Mutating a nanobody against a ribosomal L7/L12-like protein

The target was a ribosomal L7/L12-like protein from Ornithinimicrobium, and the sequence may represent just one domain of it.

Target sequence: MGLFGNDDQIRSLTRQVTDLKAQVQRLTAVVELLAREQGVSTAALAAVAPAEEPWVDEARRMKAETGPIAAIKLVRERTGMGLREAKEAVDRL

Starting nanobody: QVQLVESGGGLVQAGGSLRLSCTASGRTSSIDVMAWFRQAPGKERDRVSAILIEFDLIWYHDSVKGRFTISRDNAKNTVYLQMNSLKPEDTAVYYCAADNLSPTGSVYTYDYWGQGTQVTVSS

Computed backbone of the complex, before any changes:
């Protein structure tokens, strides 16, 4: 039994994730508004600010070149995801 | 702590068929993937097929797709490679491999390997 209960840690982390998601959504909306006002296209914005984590392009390439199982292994190695999560991530690539 | 034993190799005429078996023993509950590799004389080891066991996700190298079929008997901890329409180019030592897809493992290697079984396809 640790110093803190798992429920308290999970609740605190869940609140932090929720707050971070809201902050990201707000910042994303502000960036899109400013880009529209400056005449920056969605394509130009995507080219300057990567929309994906660094491992995603690497995993997509691995899936195409070596197969989805190798890509799943790569995703787990890069991120620490569970097997099911990594498989689902690779499915969407 | 995992041992893999291949069987079913041999000599066969072009156009023929063989079925390879690989039986895993030891701490097999840690195995997430089983795969077949092959190595022809003077060549690097090539991937042939793999199965991610929990989801029955199967992959084949393009050179064998449509001719080879990987399958598994969960009760026997055994994977099979049914090889049909064999060509002389399929001549190689075939290896069974297994891996646990651990986040701390190498992305380029499998944890466990069998001793290999020779497949020779004559013209």
């Amino acid at each position: 039994m640790g110093l803190f209960g798992n429920d308290d840690q999970i609740r605190s982390l869940t609140r932090q994730v929720t707050d971070l998601k809201a902050q990201v959504q707000r910042l994303t909306a502000v960036v899109e508004l400013l880009a529209r006002e400056q005449g920056v296209s969605t394509a130009a914005l995507a080219a300057v600010a990567p929309a994906e984590e660094p491992w995603v392009d690497e995993a997509r390439r691995m899936k195409a070149e070596t197969g989805p199982i190798a890509a799943i292994k790569l995703v787990r190695e890069r991120t620490g995801m569970g097997l099911r999560e990594a498989k689902e991530a690779v499915d969407r690539l | 702590q995992v041992q893999l034993v291949e069987s079913g190799g041999g000599l066969v005429q072009a156009g023929g068929s063989l079925r390879l078996s690989c039986t895993a023993s030891g701490r097999t509950s840690s195995i997430d993937v089983m795969a077949w590799f092959r190595q022809a004389p003077g060549k690097e080891r090539d991937r042939v097929s793999a199965i991610l066991i929990e989801f029955d996700l199967i992959w084949y190298h393009d050179s064998v797709k449509g001719r080879f079929t990987i399958s598994r008997d969960n009760a026997k901890n055994t994977v099979y490679l049914q090889m049909n329409s064999l060509k002389p180019e399929d001549t190689a030592v075939y290896y069974c491999a297994a891996d646990n897809l651990s986040p701390t493992g190498s992305v380029y290697t499998y944890d466990y390997w069998g001793q290999g079984t020779q497949v020779t396809v004559s013209s």

The site was mostly helical, running from target Met62 to Lys87. It combined nonpolar side chains, including Pro68, Ile69, Ile72, Leu74 and Leu83, with charged ones, including Lys73, Arg76, Glu77 and Arg84. The nanobody faced it mainly with its three binding loops, CDR1, CDR2 and CDR3.

Every structure here was computed, and every binding outcome was inferred from those structures without any measurement. Residues are numbered sequentially along each chain, with no antibody scheme, and all mutations were in the nanobody. Each step changed a pair of residues in the best design so far and was compared with that design, so neither mutation could be judged alone.

Step 1. Ile51Met+Glu54Trp was predicted to bind far worse and was dropped. In CDR2, Ile51 had only grazed target Ile69, and Glu54 had grazed target Leu83. The variant could not be placed reliably on the target. Such faint contacts do not explain so large a loss, though a bulky tryptophan may have crowded the loop.

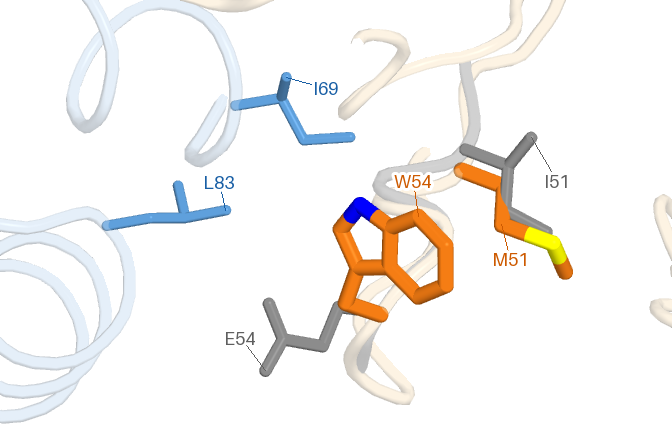
Glu54Trp and Ile51Met near target Ile69 and Leu83, with old side chains gray, new ones orange and target residues blue. Dashes in these pictures mark polar contacts in a single prediction; the description keeps to bonds found in a majority of the models.

Step 2. Leu101Phe+Tyr108Lys was predicted to bind better and became the best design so far. In CDR3, Leu101 had rested against target Lys73 and hydrogen-bonded through its backbone to Arg76. Phe101 lacked that bond here but reached target Ile69 and Leu83 as well as Lys73, suggesting that the broader ring covered more nonpolar surface. Lys108 brushed target Met62, where tyrosine had made no steady contact, while nanobody Asp32 eased away from target Leu83.

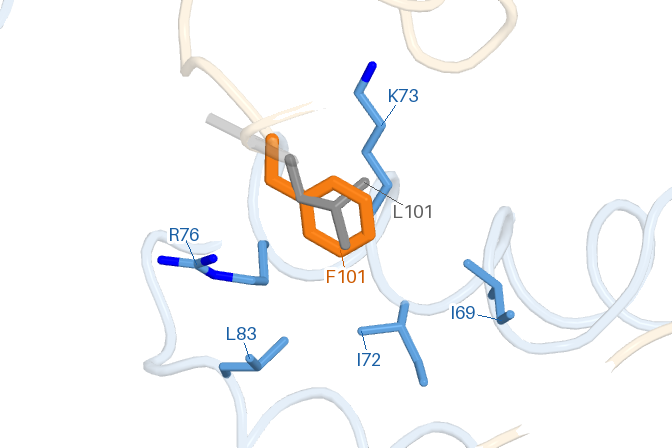
Leu101Phe with target Ile69, Lys73, Arg76 and Leu83, the old binder overlaid on the new pose.

Step 3. Phe55Gln+Trp59Arg was much less likely to bind, by the model, and was discarded. In CDR2, Phe55 had lain against target Leu83, Arg84 and Lys87, and Trp59 had covered target Thr66, Gly67 and Pro68. No dependable complex emerged. Flat rings sit well on proline and exposed backbone, and flexible polar chains were probably poor substitutes.

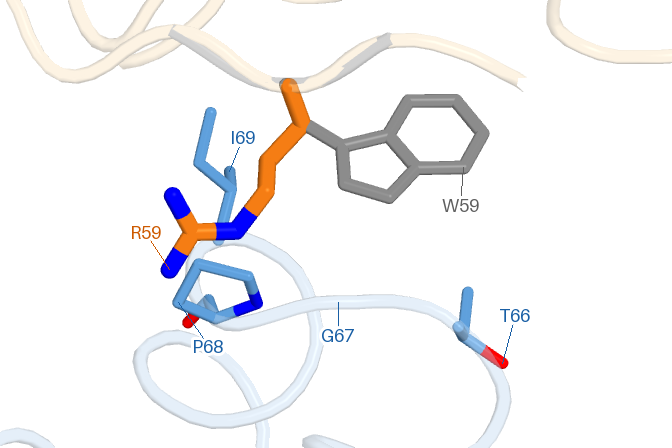
Trp59Arg beside target Thr66, Gly67 and Pro68, overlaid on the earlier pose.

Step 4. Leu52Gln+Phe101Met gave a poorer predicted binder and was not kept. Leu52 in CDR2 had bridged target Ile69 and Leu83, whereas Gln52 touched only Ile69. Met101 kept target Lys73 and Leu83, traded Ile69 for Ile72, and restored the backbone bond to Arg76. Gains elsewhere, including a salt bridge from nanobody Glu54 to target Arg84, did not compensate. A polar amide between hydrophobic residues was one plausible cost.

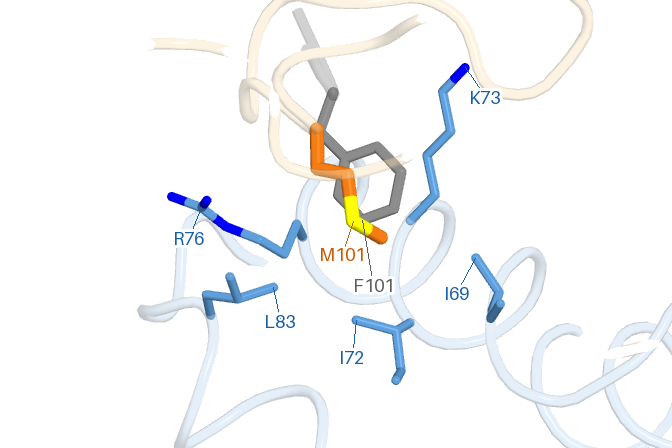
Phe101Met among target Ile69, Ile72, Lys73, Arg76 and Leu83.

Step 5. Phe55Arg+Gly105Pro was expected to reduce affinity sharply and was set aside. The variant's position on the target was uncertain. Arginine replaced the ring that had lain beside target Arg84 and Lys87, inviting charge repulsion. Gly105 had only skimmed target Glu77, but proline could have restricted the shape of CDR3.

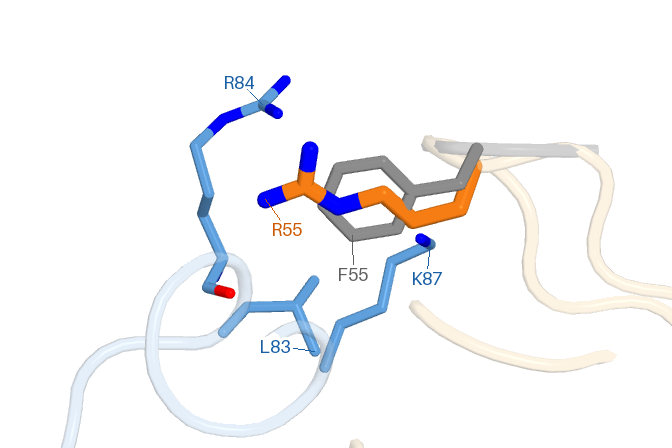
Phe55Arg near target Leu83, Arg84 and Lys87, overlaid on the earlier pose.

Step 6. Leu52Thr+Trp59Gln was expected to be a much weaker binder and was dropped. Like glutamine before it, Thr52 kept target Ile69 but lost Leu83. Gln59 hydrogen-bonded to the target backbone at Thr66 and Ile69 and lay against Gly67, Pro68 and Ile69. The Glu54 salt bridge to target Arg84 reappeared, while framework Arg47 left target Thr66. The new polar bonds apparently could not replace the lost hydrophobic surface.

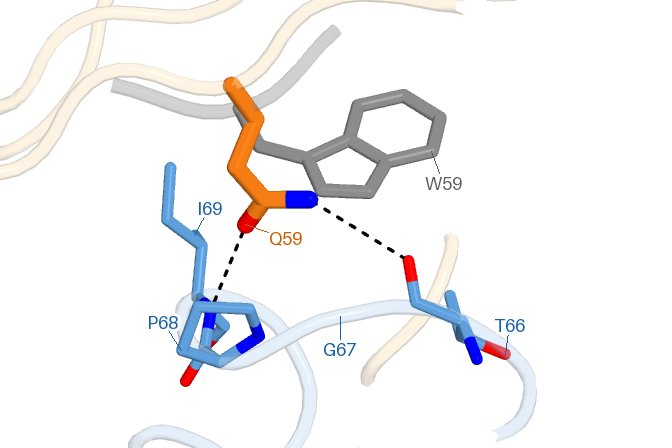
Trp59Gln beside target Thr66, Gly67, Pro68 and Ile69.

Step 7. With Asp32Gly+Leu52Glu, the nanobody was predicted to bind far worse, and the pair was discarded. Asp32 in CDR1 had been only marginally in touch with target Arg76 and Leu83. No convincing arrangement was found, so the new contacts were unknown. Burying a glutamate where Leu52 had met target Ile69 and Leu83 would be costly, and glycine may have loosened CDR1.

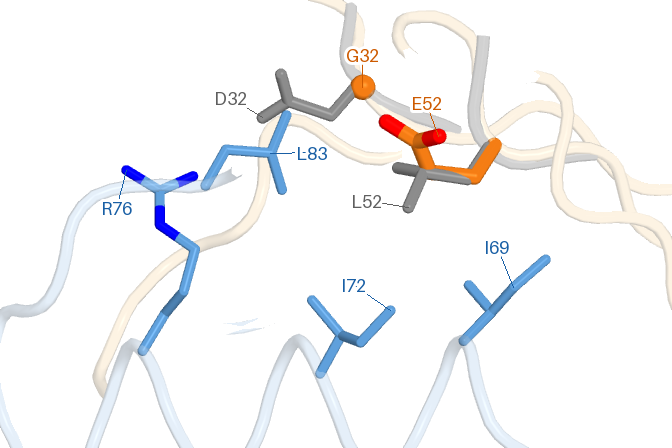
Leu52Glu and Asp32Gly near target Ile69, Ile72, Arg76 and Leu83, overlaid on the earlier pose.

Step 8. Asp32Thr+Gly105Ser was expected to enhance affinity and was carried forward. Thr32 settled against target Leu83, which aspartate had only grazed, and its uncharged, methyl-bearing side chain plausibly suited that neighbor better. Ser105 lightly touched target Lys73 instead of Glu77, and nanobody Val107 gained contact with that glutamate. In this design, Phe101 lay against target Ile72, Lys73, Arg76 and Leu83, with a backbone bond to Arg76.

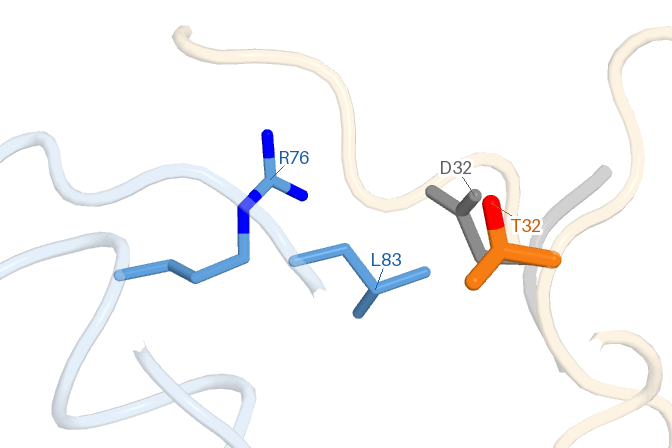
Asp32Thr beside target Arg76 and Leu83.

Step 9. Trp59Tyr+Phe101Trp made a far poorer predicted binder and was not kept. Tyr59 lost the close fit over target Thr66, Gly67 and Pro68, merely brushing Thr66 and Ile69. Trp101 kept phenylalanine's neighbors but lost the backbone bond to target Arg76. Elsewhere, nanobody Thr32 left target Leu83, and Val107 shifted from target Glu77 toward Met62 and Ala70. Ring size and shape seemed to matter even among aromatics.

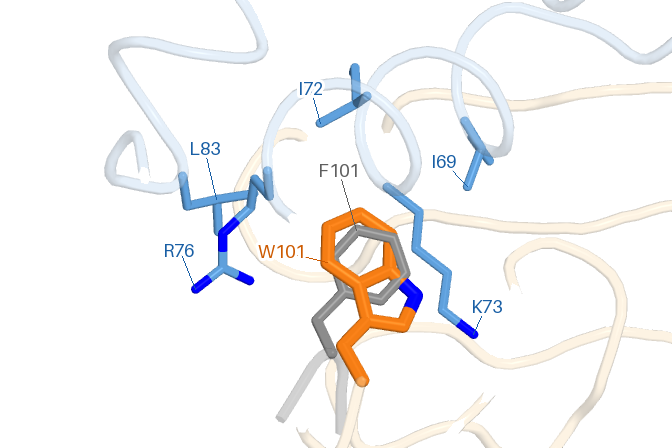
Phe101Trp among target Ile72, Lys73, Arg76 and Leu83.

Step 10. Trp59Tyr+Phe101Leu was far less likely to bind, by the model, and was dropped. This time no trustworthy complex formed. Both side chains were smaller than those they replaced, probably leaving less cover over target Pro68 and around target Ile72 and Leu83. The starting design had docked with Leu101, so leucine was not in itself incompatible with the site.

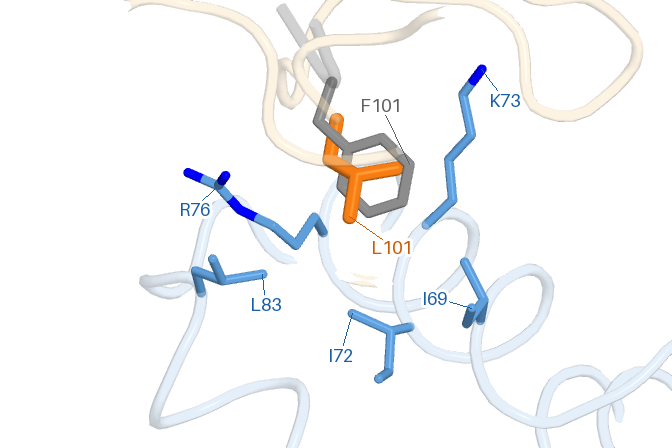
Phe101Leu among target Ile72, Lys73, Arg76 and Leu83.

Step 11. Asp99Asn+Ser106Arg was predicted to bind much worse and was set aside. In CDR3, Asp99 had formed a salt bridge with target Lys73, and the backbone of Ser106 had hydrogen-bonded to the same lysine. The variant found no settled position. Removing a negative charge and adding a positive one probably made the loop less hospitable to that lysine.

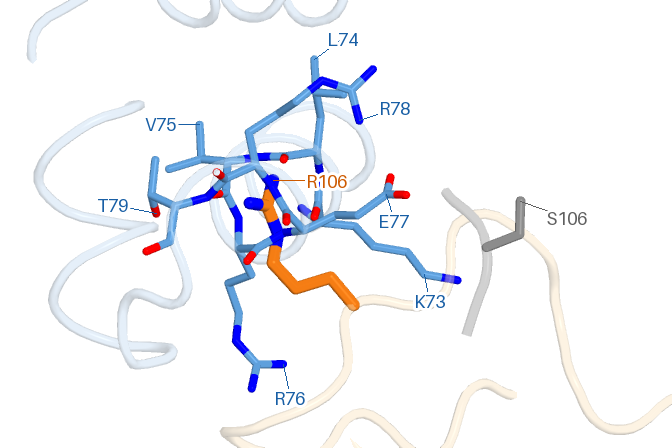
Ser106Arg near target Lys73, Arg76 and Glu77, overlaid on the earlier pose.

Step 12. Phe55Leu+Asp99Glu was expected to reduce affinity greatly and was discarded. Both changes were conservative, yet the docking was unreliable. Leucine offered no flat face for target Leu83, Arg84 and Lys87, and the longer glutamate may have misplaced the charge that had paired with target Lys73.

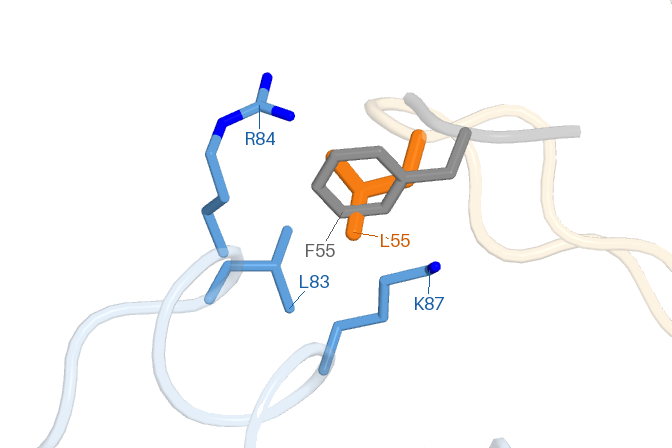
Phe55Leu beside target Leu83, Arg84 and Lys87.

Step 13. Leu52Tyr+Val107Tyr was expected to be a far weaker binder and was not kept. Leu52 had fitted against target Ile69 and Leu83, and Val107 against target Leu74 and Glu77. With no credible complex to inspect, the cause was uncertain, but large rings may have overfilled spaces suited to compact aliphatic side chains.

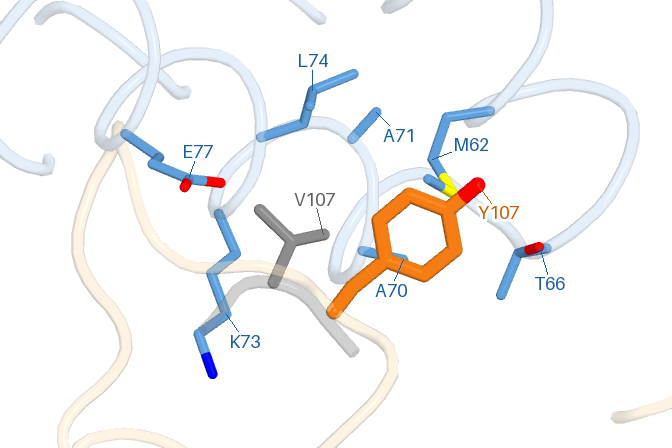
Val107Tyr near target Ala70, Lys73, Leu74 and Glu77, overlaid on the earlier pose.

Step 14. Ala50Arg+Phe101Leu was a much poorer predicted binder and was dropped. Ala50 in CDR2 had sat just within reach of target Ile69. The model could not position the variant with confidence. Arginine probably brought unwanted bulk and charge beside that isoleucine, while leucine again removed the ring that had met target Ile72 and Leu83.

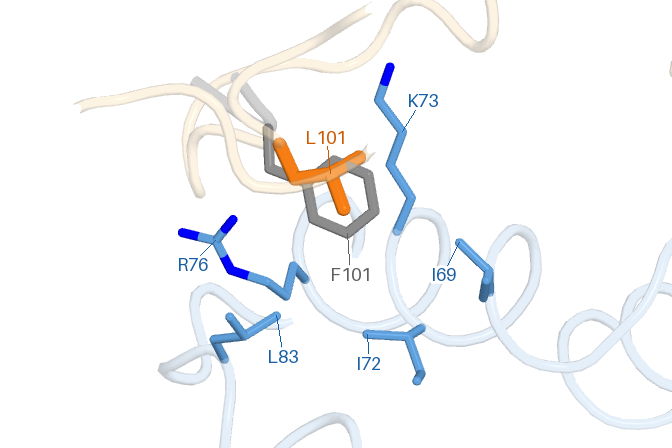
Phe101Leu near target Ile69, Ile72, Lys73, Arg76 and Leu83, overlaid on the earlier pose.

Step 15. Ile51Tyr+Ser106Gln was more likely to bind, by the model, and became the best design so far. Tyr51 grazed target Ile69 just as isoleucine had, and Gln106 kept the backbone hydrogen bond to target Lys73, which needs no particular side chain. These unchanged contacts did not explain the gain.

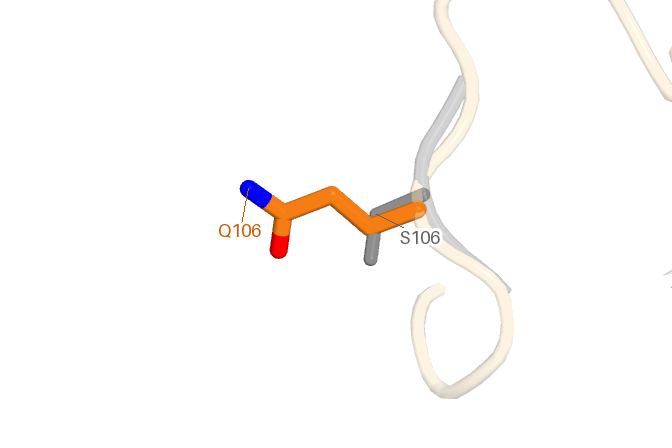
Ser106Gln, with no target residue close enough to be drawn.

Step 16. Thr32Asn+Phe101Ile was predicted to bind far worse and was discarded. Both original residues had touched target Leu83, and the variant had no well-defined placement. Asparagine lacked threonine's methyl group, and branched isoleucine probably could not reproduce the ring's fit among target Ile72, Lys73, Arg76 and Leu83.

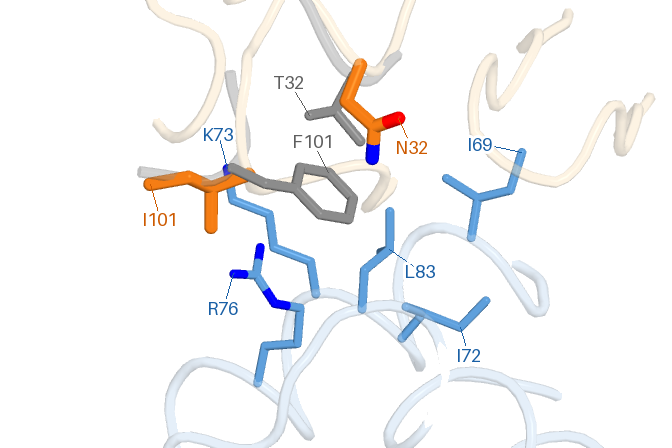
Phe101Ile and Thr32Asn near target Ile72, Lys73, Arg76 and Leu83, overlaid on the earlier pose.

Step 17. For Ala50Leu+Val107Glu, the model indicated a much lower likelihood of binding, and the pair was set aside. No reliable complex resulted. Glutamate put a negative charge where valine had touched target Leu74 and the likewise negative Glu77. Leucine, like arginine earlier, may have been too large for position 50, next to target Ile69.

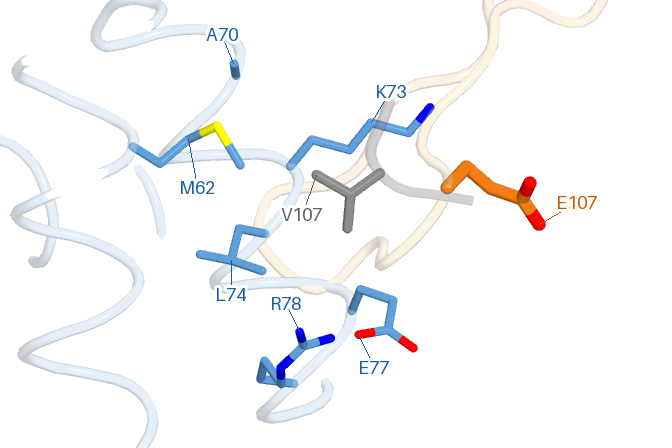
Val107Glu near target Lys73, Leu74 and Glu77, overlaid on the earlier pose.

Step 18. Tyr51Pro+Lys108Arg was expected to reduce affinity severely and was dropped. Tyr51 had only skimmed target Ile69, while Lys108 had by then come to rest against target Met62. The variant could not be docked convincingly. Proline may have distorted the backbone leading into CDR2, although a poor fit of arginine could not be excluded.

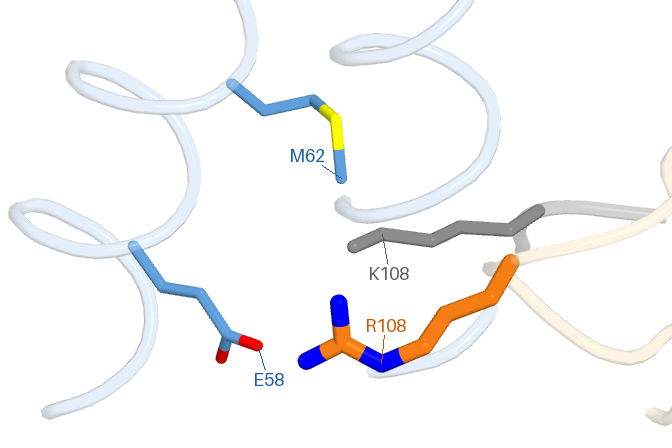
Lys108Arg near target Glu58 and Met62.

The best design overall came from step 15 and carried Asp32Thr+Ile51Tyr+Leu101Phe+Gly105Ser+Ser106Gln+Tyr108Lys. It was predicted to bind far better than the starting nanobody, though its interface was modelled with only moderate confidence.

Final nanobody: QVQLVESGGGLVQAGGSLRLSCTASGRTSSITVMAWFRQAPGKERDRVSAYLIEFDLIWYHDSVKGRFTISRDNAKNTVYLQMNSLKPEDTAVYYCAADNFSPTSQVKTYDYWGQGTQVTVSS

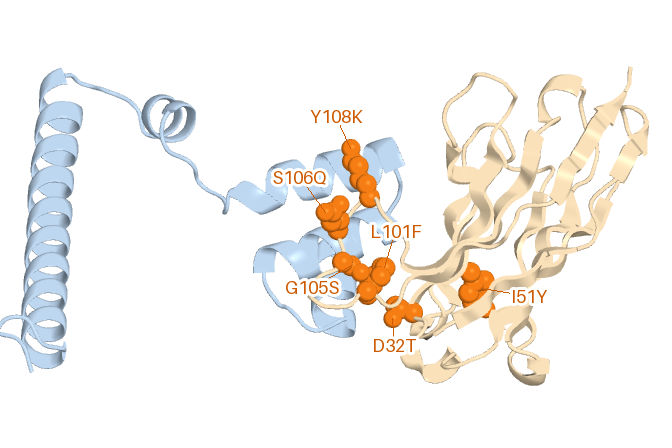
The whole final complex, with the target pale blue, the binder pale orange and side chains that differ from the start as orange spheres.

The predictions favored a binder that covered the target's nonpolar patch around Ile69, Ile72 and Leu83 with closely fitted side chains. On the nanobody, that meant phenylalanine at 101, leucine at 52, and small residues such as Thr32 and Val33 alongside. Flanking rings completed the surface, with Trp59 over target Thr66, Gly67 and Pro68, and Phe55 against target Leu83, Arg84 and Lys87. Target Lys73 was the polar focus, paired with nanobody Asp99 and held by the backbone at positions 106 and 109. Nearby, compact Val107 suited target Leu74 and Glu77, and Lys108 reached target Met62.

Because mutations came in pairs, the cautions for single positions are inferences. The predictions disfavored polar or oversized residues at nanobody positions 52 and 107, larger ones at 50, prolines at 51 and 105, and arginine near the target's basic residues. Even similar replacements for Phe55, Trp59, Asp99 and Phe101 appeared only in poorer predicted binders. What the predictions favored was keeping that hydrophobic fit and the salt bridge to target Lys73 intact while refining the residues around them.